Researcher: The target is ribosome-binding factor A from the Terrabacteria group: MSIKTERLANLLVKEISSILMTEIKDEDIKFVTITHLDLSSDLSYAKVYCTVLNDENRDKCIHDLNGAKGFIRSELMKRKLEMRKIPELNFVFDESIDYGNKIEKIIKEIHEND

The starting binder is a nanobody, numbered sequentially along its chain: EVQLVESGGGLVQPGGSLRLSCVGSGRLTSNNSLGWYRQAPGQEPEFLARIYPNGITIYADSVKGRFTISRDLAKSTVYLQMDYLKPEDTAVYYCNAYFRSTSEHAWGQGTQVTVSS

Predicted structure:
């Protein structure tokens, strides 16, 4: 991502986070953290990476977020952001926070040759 | 490939503080998210904290308010400041870098933290 596109992506992260906190009443998605956003160079598409508080329900949470993406995009349009257009949104789980036995295998491999 | 090396572990009394450091052999950049995990004997590994390229930080509930993640990209270093340490914090601590372009993690070899009762 270019420096210009990265700045716009960071703006969208801030604004989407604000919308989730202030405009969303669904408690399952209200406490989601937006960690990163990949913005296409033509500003038509944004992949929105997020974490969830309840890992057991992350698939449901992501599904519910994507069900609300039209509302979220509409709220972004109301905010008169310094962008030529507001992208279509796709919410995905941020895999940078891994849990459980996947990490346990990695730790075992780290120590196998000790 | 990036290799990570943790340091700063040791023995500390309950209520004490330690600062862990993790240095990357390659350049850690603002494009990497950086994190800390720990594993106590006989337990599953536990996520502790992560700092993202945009400066957002996320903490596990078990350490929120006591631990602080930070970074110094000029030194290719990520830190974990641990305050008000408890015997339950005794574990091997691992640093992690996540590379979004490849969806891969790099891990250090761990540093032991022991909080004596």
């Amino acid at each position: 991502m270019s420096i210009k596109t990265e700045r716009l992506a960071n703006l969208l992260v801030k604004e989407i986070s604000s919308i989730l906190m202030t405009e969303i009443k669904d408690e399952d998605i209200k406490f989601v953290t937006i960690t990163h956003l990949d913005l296409s160079s033509d500003l038509s598409y944004a992949k929105v990476y997020c974490t969830v508080l309840n890992d057991e329900n992350r698939d449901k949470c992501i599904h519910d977020l994507n069900g609300a993406k039209g509302f979220i995009r509409s709220e972004l349009m109301k905010r008169k952001l310094e962008m030529r257009k507001i992208p279509e949104l796709n919410f995905v789980f941020d895999e940078s926070i891994d849990y459980g036995n996947k990490i346990e295998k990695i730790i075992k491999e780290i120590h196998e040759n000790d | 490939e990036v290799q990570l090396v943790e340091s700063g572990g040791g023995l500390v009394q309950p209520g004490g503080s330690l600062r862990l450091s993790c240095v990357g052999s390659g350049r850690l950049t603002s494009n990497n998210s950086l994190g800390w995990y720990r594993q106590a004997p006989g337990q599953e590994p536990e996520f502790l904290a992560r700092i993202y390229p945009n400066g957002i930080t996320i903490y596990a509930d078990s350490v929120k308010g006591r631990f602080t993640i930070s970074r110094d990209l000029a030194k290719s270093t990520v830190y974990l400041q641990m305050d008000y340490l408890k015997p339950e914090d005794t574990a091997v601590y691992y640093c992690n870098a996540y590379f979004r372009s490849t969806s891969e993690h790099a891990w250090g070899q761990g540093t032991q933290v022991t909080v004596s009762s």

How does it sit?

Modeller: Its framework lies along a target helix, with Tyr37, Gln39, Pro45, Tyr94 and Trp107 covering the target's Ile103, Ile107 and Ile110 between them. CDR2 and CDR3 meet the target's Ser96 and Ile97 and a strand running from Thr33 to His36. All structures and outcomes here are computed, not measured, with each effect coming from a comparison of predicted interfaces.

Researcher: In CDR2, Ile58 rests against the target's Thr33 and Ile97. What does I58T do to the strength of the complex?

Modeller: It is predicted to weaken it, and the mutant has no reliable placement. Threonine is smaller and more polar, so it may suit the greasy surface of Ile97 less well. The start remains the working design.

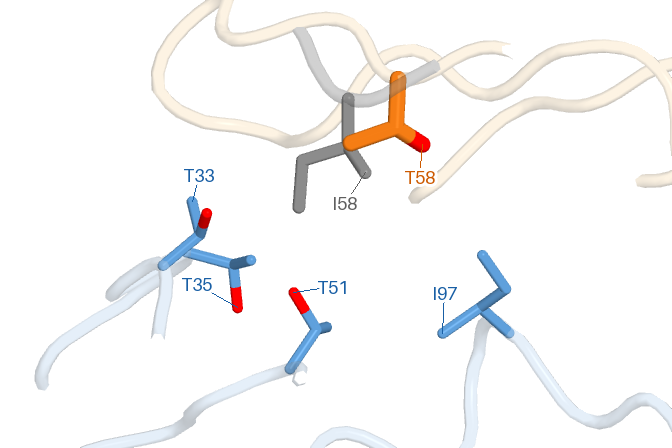
I58T near Thr33 and Ile97, with the old side chain gray, the new one orange and target residues blue. Dashes in these pictures mark polar contacts in a single prediction; the discussion ignores those that don't recur across predictions.

Researcher: Arg50, also in CDR2, touches the target's Ser96 and hydrogen-bonds to its backbone. Can you tell me whether R50A damages the interface?

Modeller: Yes, predicted binding suffers, so we keep arginine. The binding geometry becomes uncertain, plausibly because alanine has neither the reach nor a side-chain donor for that bond.

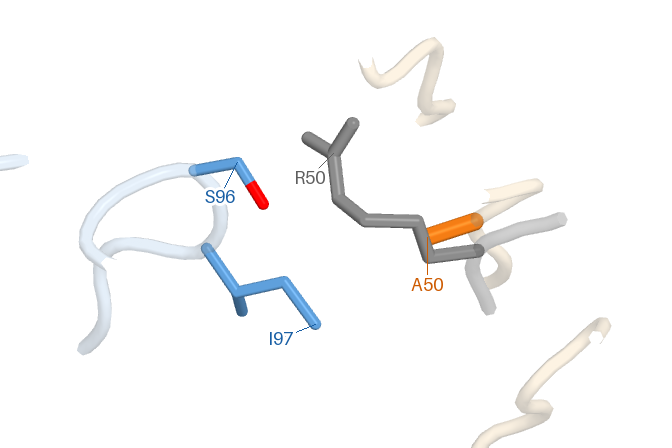
R50A beside the target's Ser96 and Ile97.

Researcher: Tyr52 in CDR2 lies against the target's Thr35 and hydrogen-bonds to Ser96, which Tyr98 in CDR3 also touches. Tell me whether Y52R+Y98D gains or loses affinity.

Modeller: It loses predicted affinity and has no dependable pose. Replacing both rings with charged groups may strip away useful packing, but this mutant cannot apportion the blame.

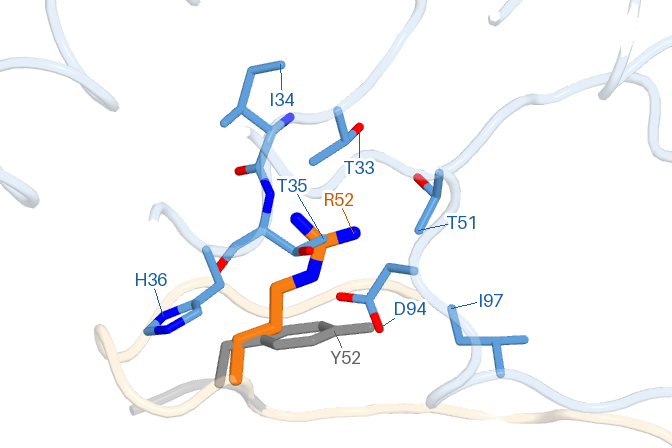
Y52R from this mutant, laid onto the earlier design's pose near the target's Thr35, Asp94 and Ile97.

Researcher: Take Y52R alone, replacing that ring beside Thr35 and Ser96. Is it correct to say it outperforms the working design?

Modeller: No, it is predicted to underperform, again without settling on the target. This change is therefore unfavorable by itself. A flexible, charged arginine probably substitutes poorly for a flat ring against Thr35.

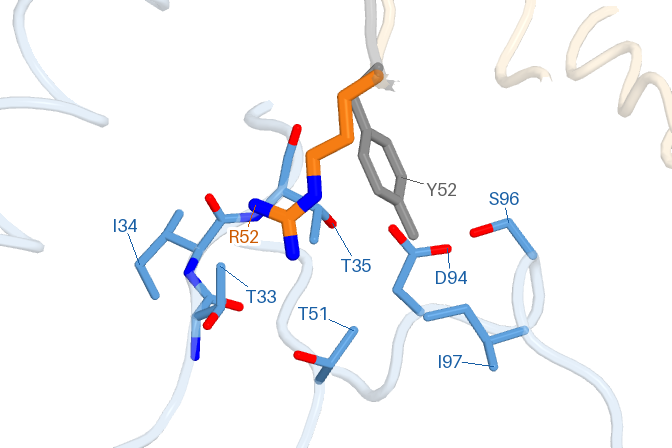
Y52R laid onto the earlier design's pose, near the target's Thr35 and Ser96.

Researcher: Arg100 in CDR3 contacts and hydrogen-bonds to the target's His36. What does R100H do to the complex?

Modeller: It weakens the modelled complex and leaves its arrangement unclear. Histidine may be too short to reproduce arginine's contacts. We still have the starting design.

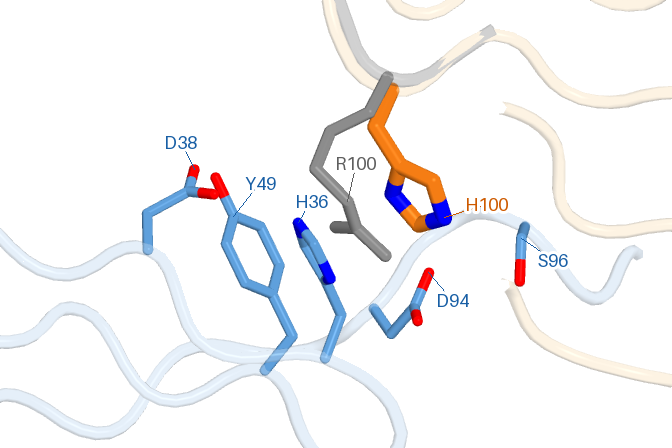
R100H near the target's His36, Tyr49 and Asp94.

Researcher: Besides Tyr52 at Thr35 and Ser96, CDR2 has Ile56, which grazes the target's Val13, Thr33 and Ile34. Does Y52Q+I56Y damage the interface?

Modeller: Yes, binding likely suffers, and no trustworthy pose emerges. Glutamine gives up the ring at 52, while tyrosine could crowd position 56. Either could be responsible, and neither is kept.

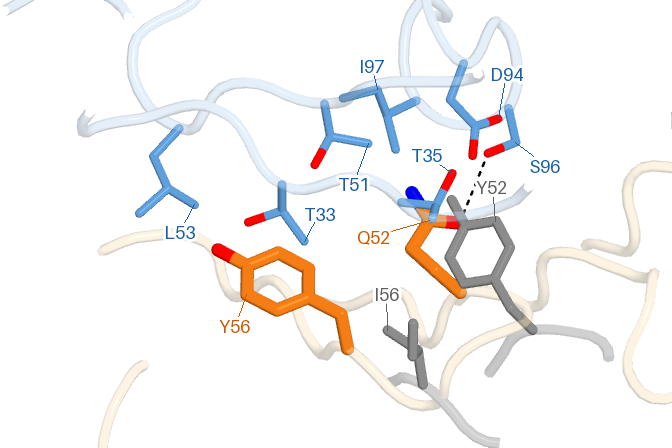
Y52Q+I56Y near the target's Thr33, Thr35 and Ser96.

Researcher: Return to Arg100 and its hydrogen bond with the target's His36. Does R100Y gain or lose affinity?

Modeller: It gains a great deal of predicted affinity and becomes the working design. Tyr100 nestles against the target's His36, Tyr49 and Asp94, and hydrogen-bonds to Asp94. A large ring tipped with a hydroxyl seems to span this patch as histidine could not.

Other binder contacts shift too. Asn31 and Pro53 now touch His36, and Ser33 hydrogen-bonds to Ser96. Tyr52 loses its own bond to Ser96, and Ile58 leaves Thr33.

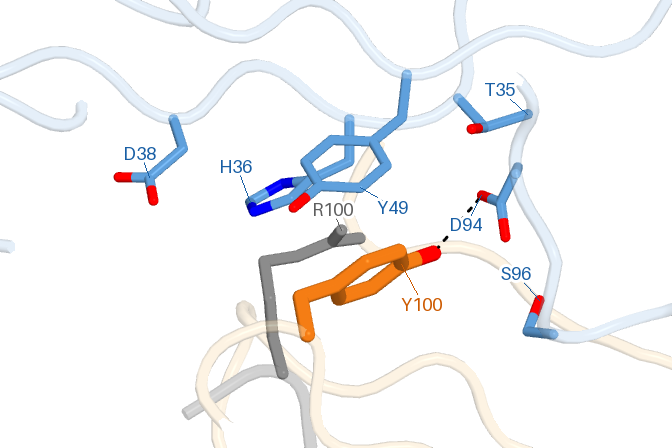
R100Y among the target's His36, Tyr49 and Asp94.

Researcher: So Ser33, in CDR1, now bonds to the target's Ser96. Is it correct that S33D outperforms the working design?

Modeller: No, it falls far behind in the predictions, with no clear docking position. Aspartate cannot donate a hydrogen bond as serine can, and its charge may be costly to bury. Serine stays.

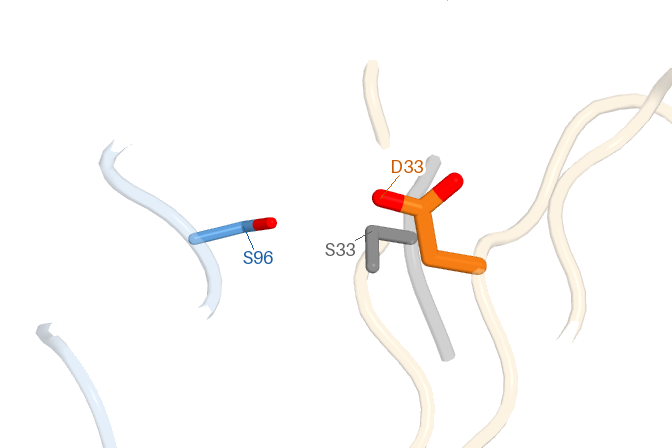
S33D beside the target's Ser96.

Researcher: The binder's Tyr98 leans on that same Ser96. What does Y98G do to the strength of the complex?

Modeller: It sharply weakens the predicted complex, whose geometry becomes unreliable. Glycine removes the whole side chain and may also loosen CDR3, which carries Tyr100. We keep Tyr98.

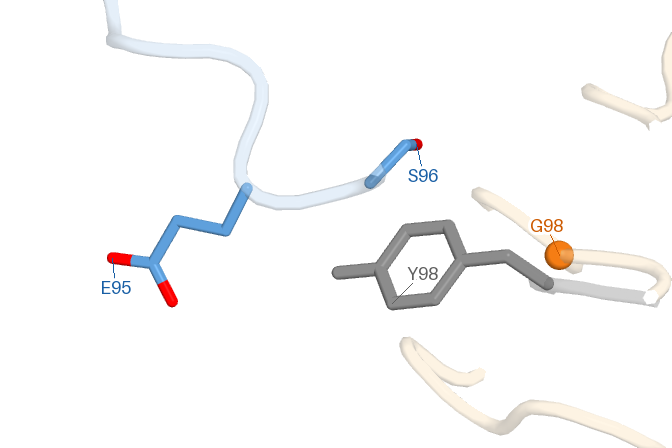
Y98G near the target's Glu95 and Ser96.

Researcher: Asn54 in CDR2 hydrogen-bonds to the backbone of the target's Ile34, touches Thr35 and pairs with it backbone to backbone. Ile58 still contacts Ile97. Would N54S+I58L damage the interface?

Modeller: No, it likely benefits binding, and both changes join Tyr100 in the working design. Ser54 preserves those contacts and adds a hydrogen bond to the Thr35 backbone, while Leu58 only brushes Ile97. A short hydroxyl side chain may fit the strand edge neatly, and leucine, unlike threonine, keeps position 58 nonpolar. Neither change can be credited alone.

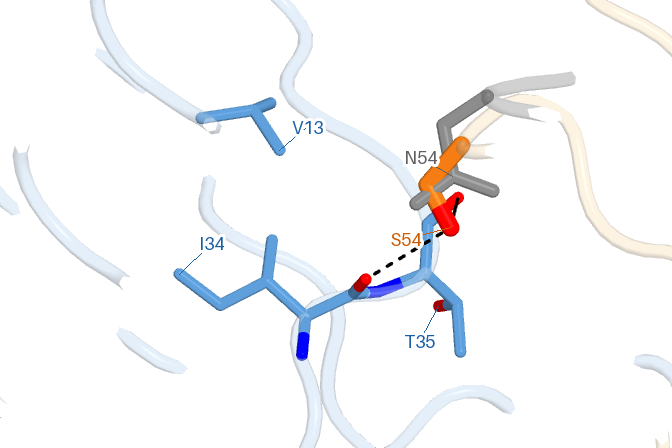
N54S from this mutant, beside the target's Val13, Ile34 and Thr35.

Researcher: Tyr52 now lies on the target's Thr35 and Asp94, while Tyr100 touches His36 and Tyr49 and bonds to Asp94. Tell me whether Y52V+Y100E gains or loses affinity.

Modeller: Predicted affinity drops steeply, and the binder cannot be placed with confidence. Valine covers less surface than a ring, and glutamate could repel Asp94. Their separate effects are unknown, and both are discarded.

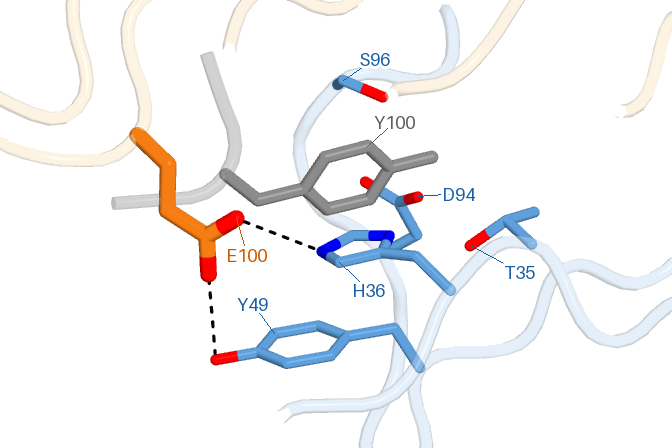
Y100E from this mutant, near the target's His36, Tyr49 and Asp94.

Researcher: With Ser54 and Leu58 in place, Ser33 still hydrogen-bonds to the target's Ser96. Does S33D outperform the working design in this setting?

Modeller: No, it is again predicted to do far worse, with an unresolved pose. The CDR2 changes do not make aspartate acceptable. The target's nearby Asp94 may add to the cost of a negative charge here.

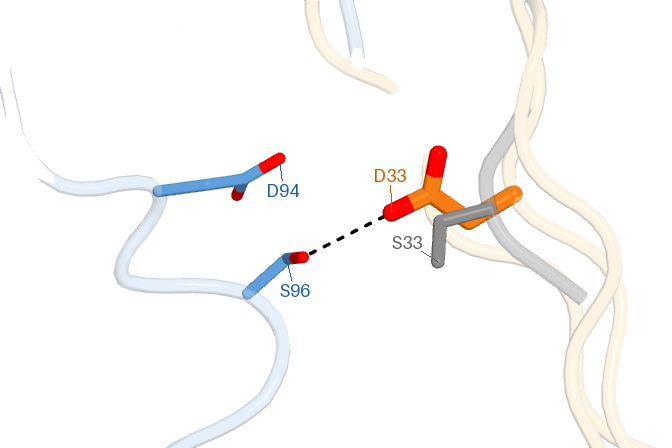
S33D near the target's Asp94 and Ser96.

Researcher: Consider again Tyr52, on Thr35 and Asp94, and Tyr100, on His36, Tyr49 and Asp94. What does Y52K+Y100W do to the complex?

Modeller: The modelled complex is much weaker and poorly defined, so both tyrosines stay. Lysine removes the ring at 52, while tryptophan is bulkier than tyrosine and lacks its hydroxyl for Asp94. The pair does not show whether tryptophan alone would be tolerated.

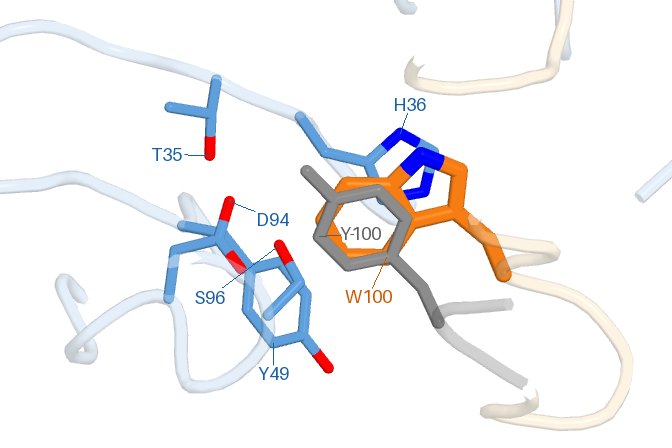
Y100W from this mutant, near the target's His36, Tyr49 and Asp94.

Researcher: Y52F removes just the hydroxyl from the ring touching the target's Thr35 and Asp94. Can you tell me whether that damages the interface?

Modeller: No, predicted binding improves, and Phe52 enters the working design. It keeps both contacts and also reaches the target's Ile97, although the binder's Phe47 loses touch with that residue. The hydroxyl had already lost its bond to Ser96, so a plain hydrophobic ring probably suits this spot better.

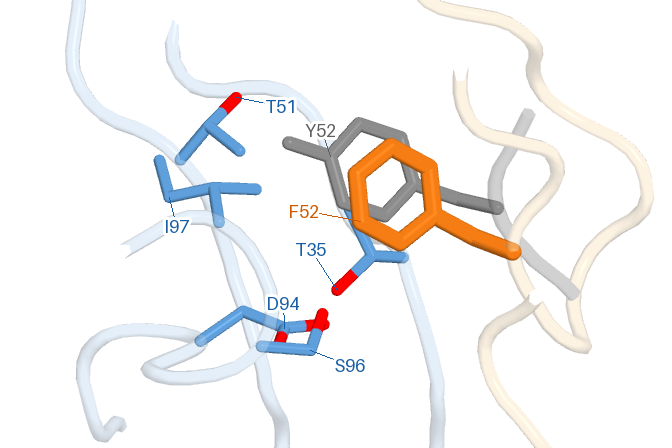
Y52F among the target's Thr35, Asp94 and Ile97.

Researcher: Ser54 hydrogen-bonds to the backbone of the target's Ile34 and Thr35, while Thr102 in CDR3 has no consistent target contact. Does S54L+T102I gain or lose affinity?

Modeller: Neither; predicted affinity is about the same, and the working design stands. Leu54 gives up the side-chain hydrogen bonds but keeps the backbone pairing with Thr35, and sits against the target's Val13, Ile34, Thr35 and His36. Ile102 finds no regular partner either. Elsewhere, the binder's Asn31 leaves His36 and Gln39 leaves Ile107. The new packing may roughly offset these losses.

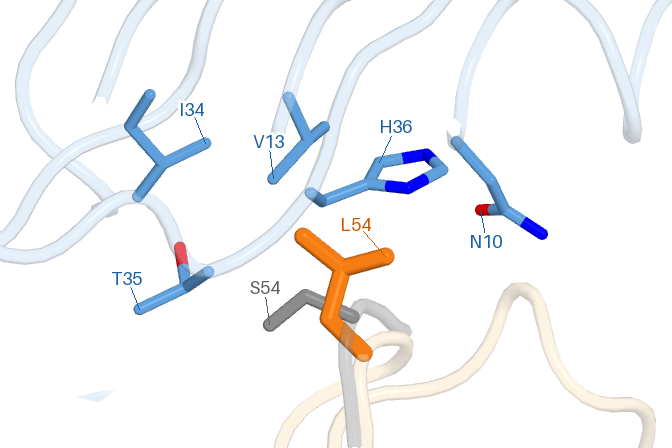
S54L from this mutant, beside the target's Val13, Ile34, Thr35 and His36.

Researcher: Asn31 in CDR1 touches the target's His36, and Phe52 contacts Thr35, Asp94 and Ile97. Is it correct that N31Q+F52G outperforms the working design?

Modeller: No, it is predicted to underperform badly, with no convincing bound arrangement. Glycine probably leaves a gap where the ring was, though the longer glutamine could also contribute.

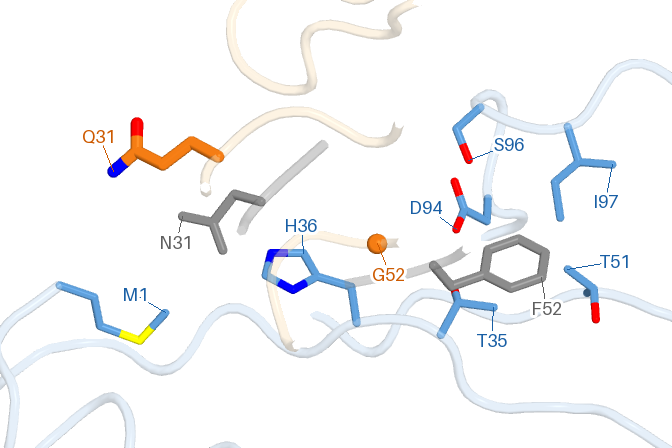
N31Q+F52G near the target's Thr35, His36, Asp94 and Ile97.

Researcher: Which design comes out best overall?

Modeller: The one carrying Y52F+N54S+I58L+R100Y: EVQLVESGGGLVQPGGSLRLSCVGSGRLTSNNSLGWYRQAPGQEPEFLARIFPSGITLYADSVKGRFTISRDLAKSTVYLQMDYLKPEDTAVYYCNAYFYSTSEHAWGQGTQVTVSS

It is predicted to bind far better than the start, though its modelled interface is only moderately certain.

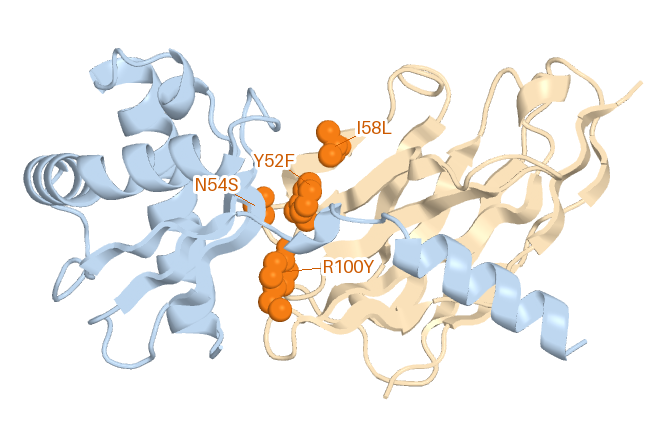
The whole final complex, with the target pale blue, the binder pale orange and side chains that differ from the start as orange spheres.

Researcher: What does this target want from a binder?

Modeller: The predictions favor aromatic side chains around the target's Thr35, His36 and Asp94. Binder position 100 does best with tyrosine, which touches His36 and Tyr49 and bonds to Asp94. Position 52 does best with phenylalanine, which also reaches Ile97. Around the target's Ser96, they favor keeping the binder's small Ser33, long hydrogen-bonding Arg50 and aromatic Tyr98.

Position 54 pairs with the strand backbone and seems to accept either serine or leucine, while 58 appears to prefer a nonpolar residue. The framework's Tyr37, Pro45, Tyr94 and Trp107 cover the target's isoleucine-rich helix, though no mutant probes them.

The predictions argue against aspartate at 33, alanine at 50, arginine at 52, threonine at 58, glycine at 98 and histidine at 100. More broadly, avoid trading the rings at 52, 98 and 100 for small or charged side chains, bearing in mind that much of that evidence comes from paired changes.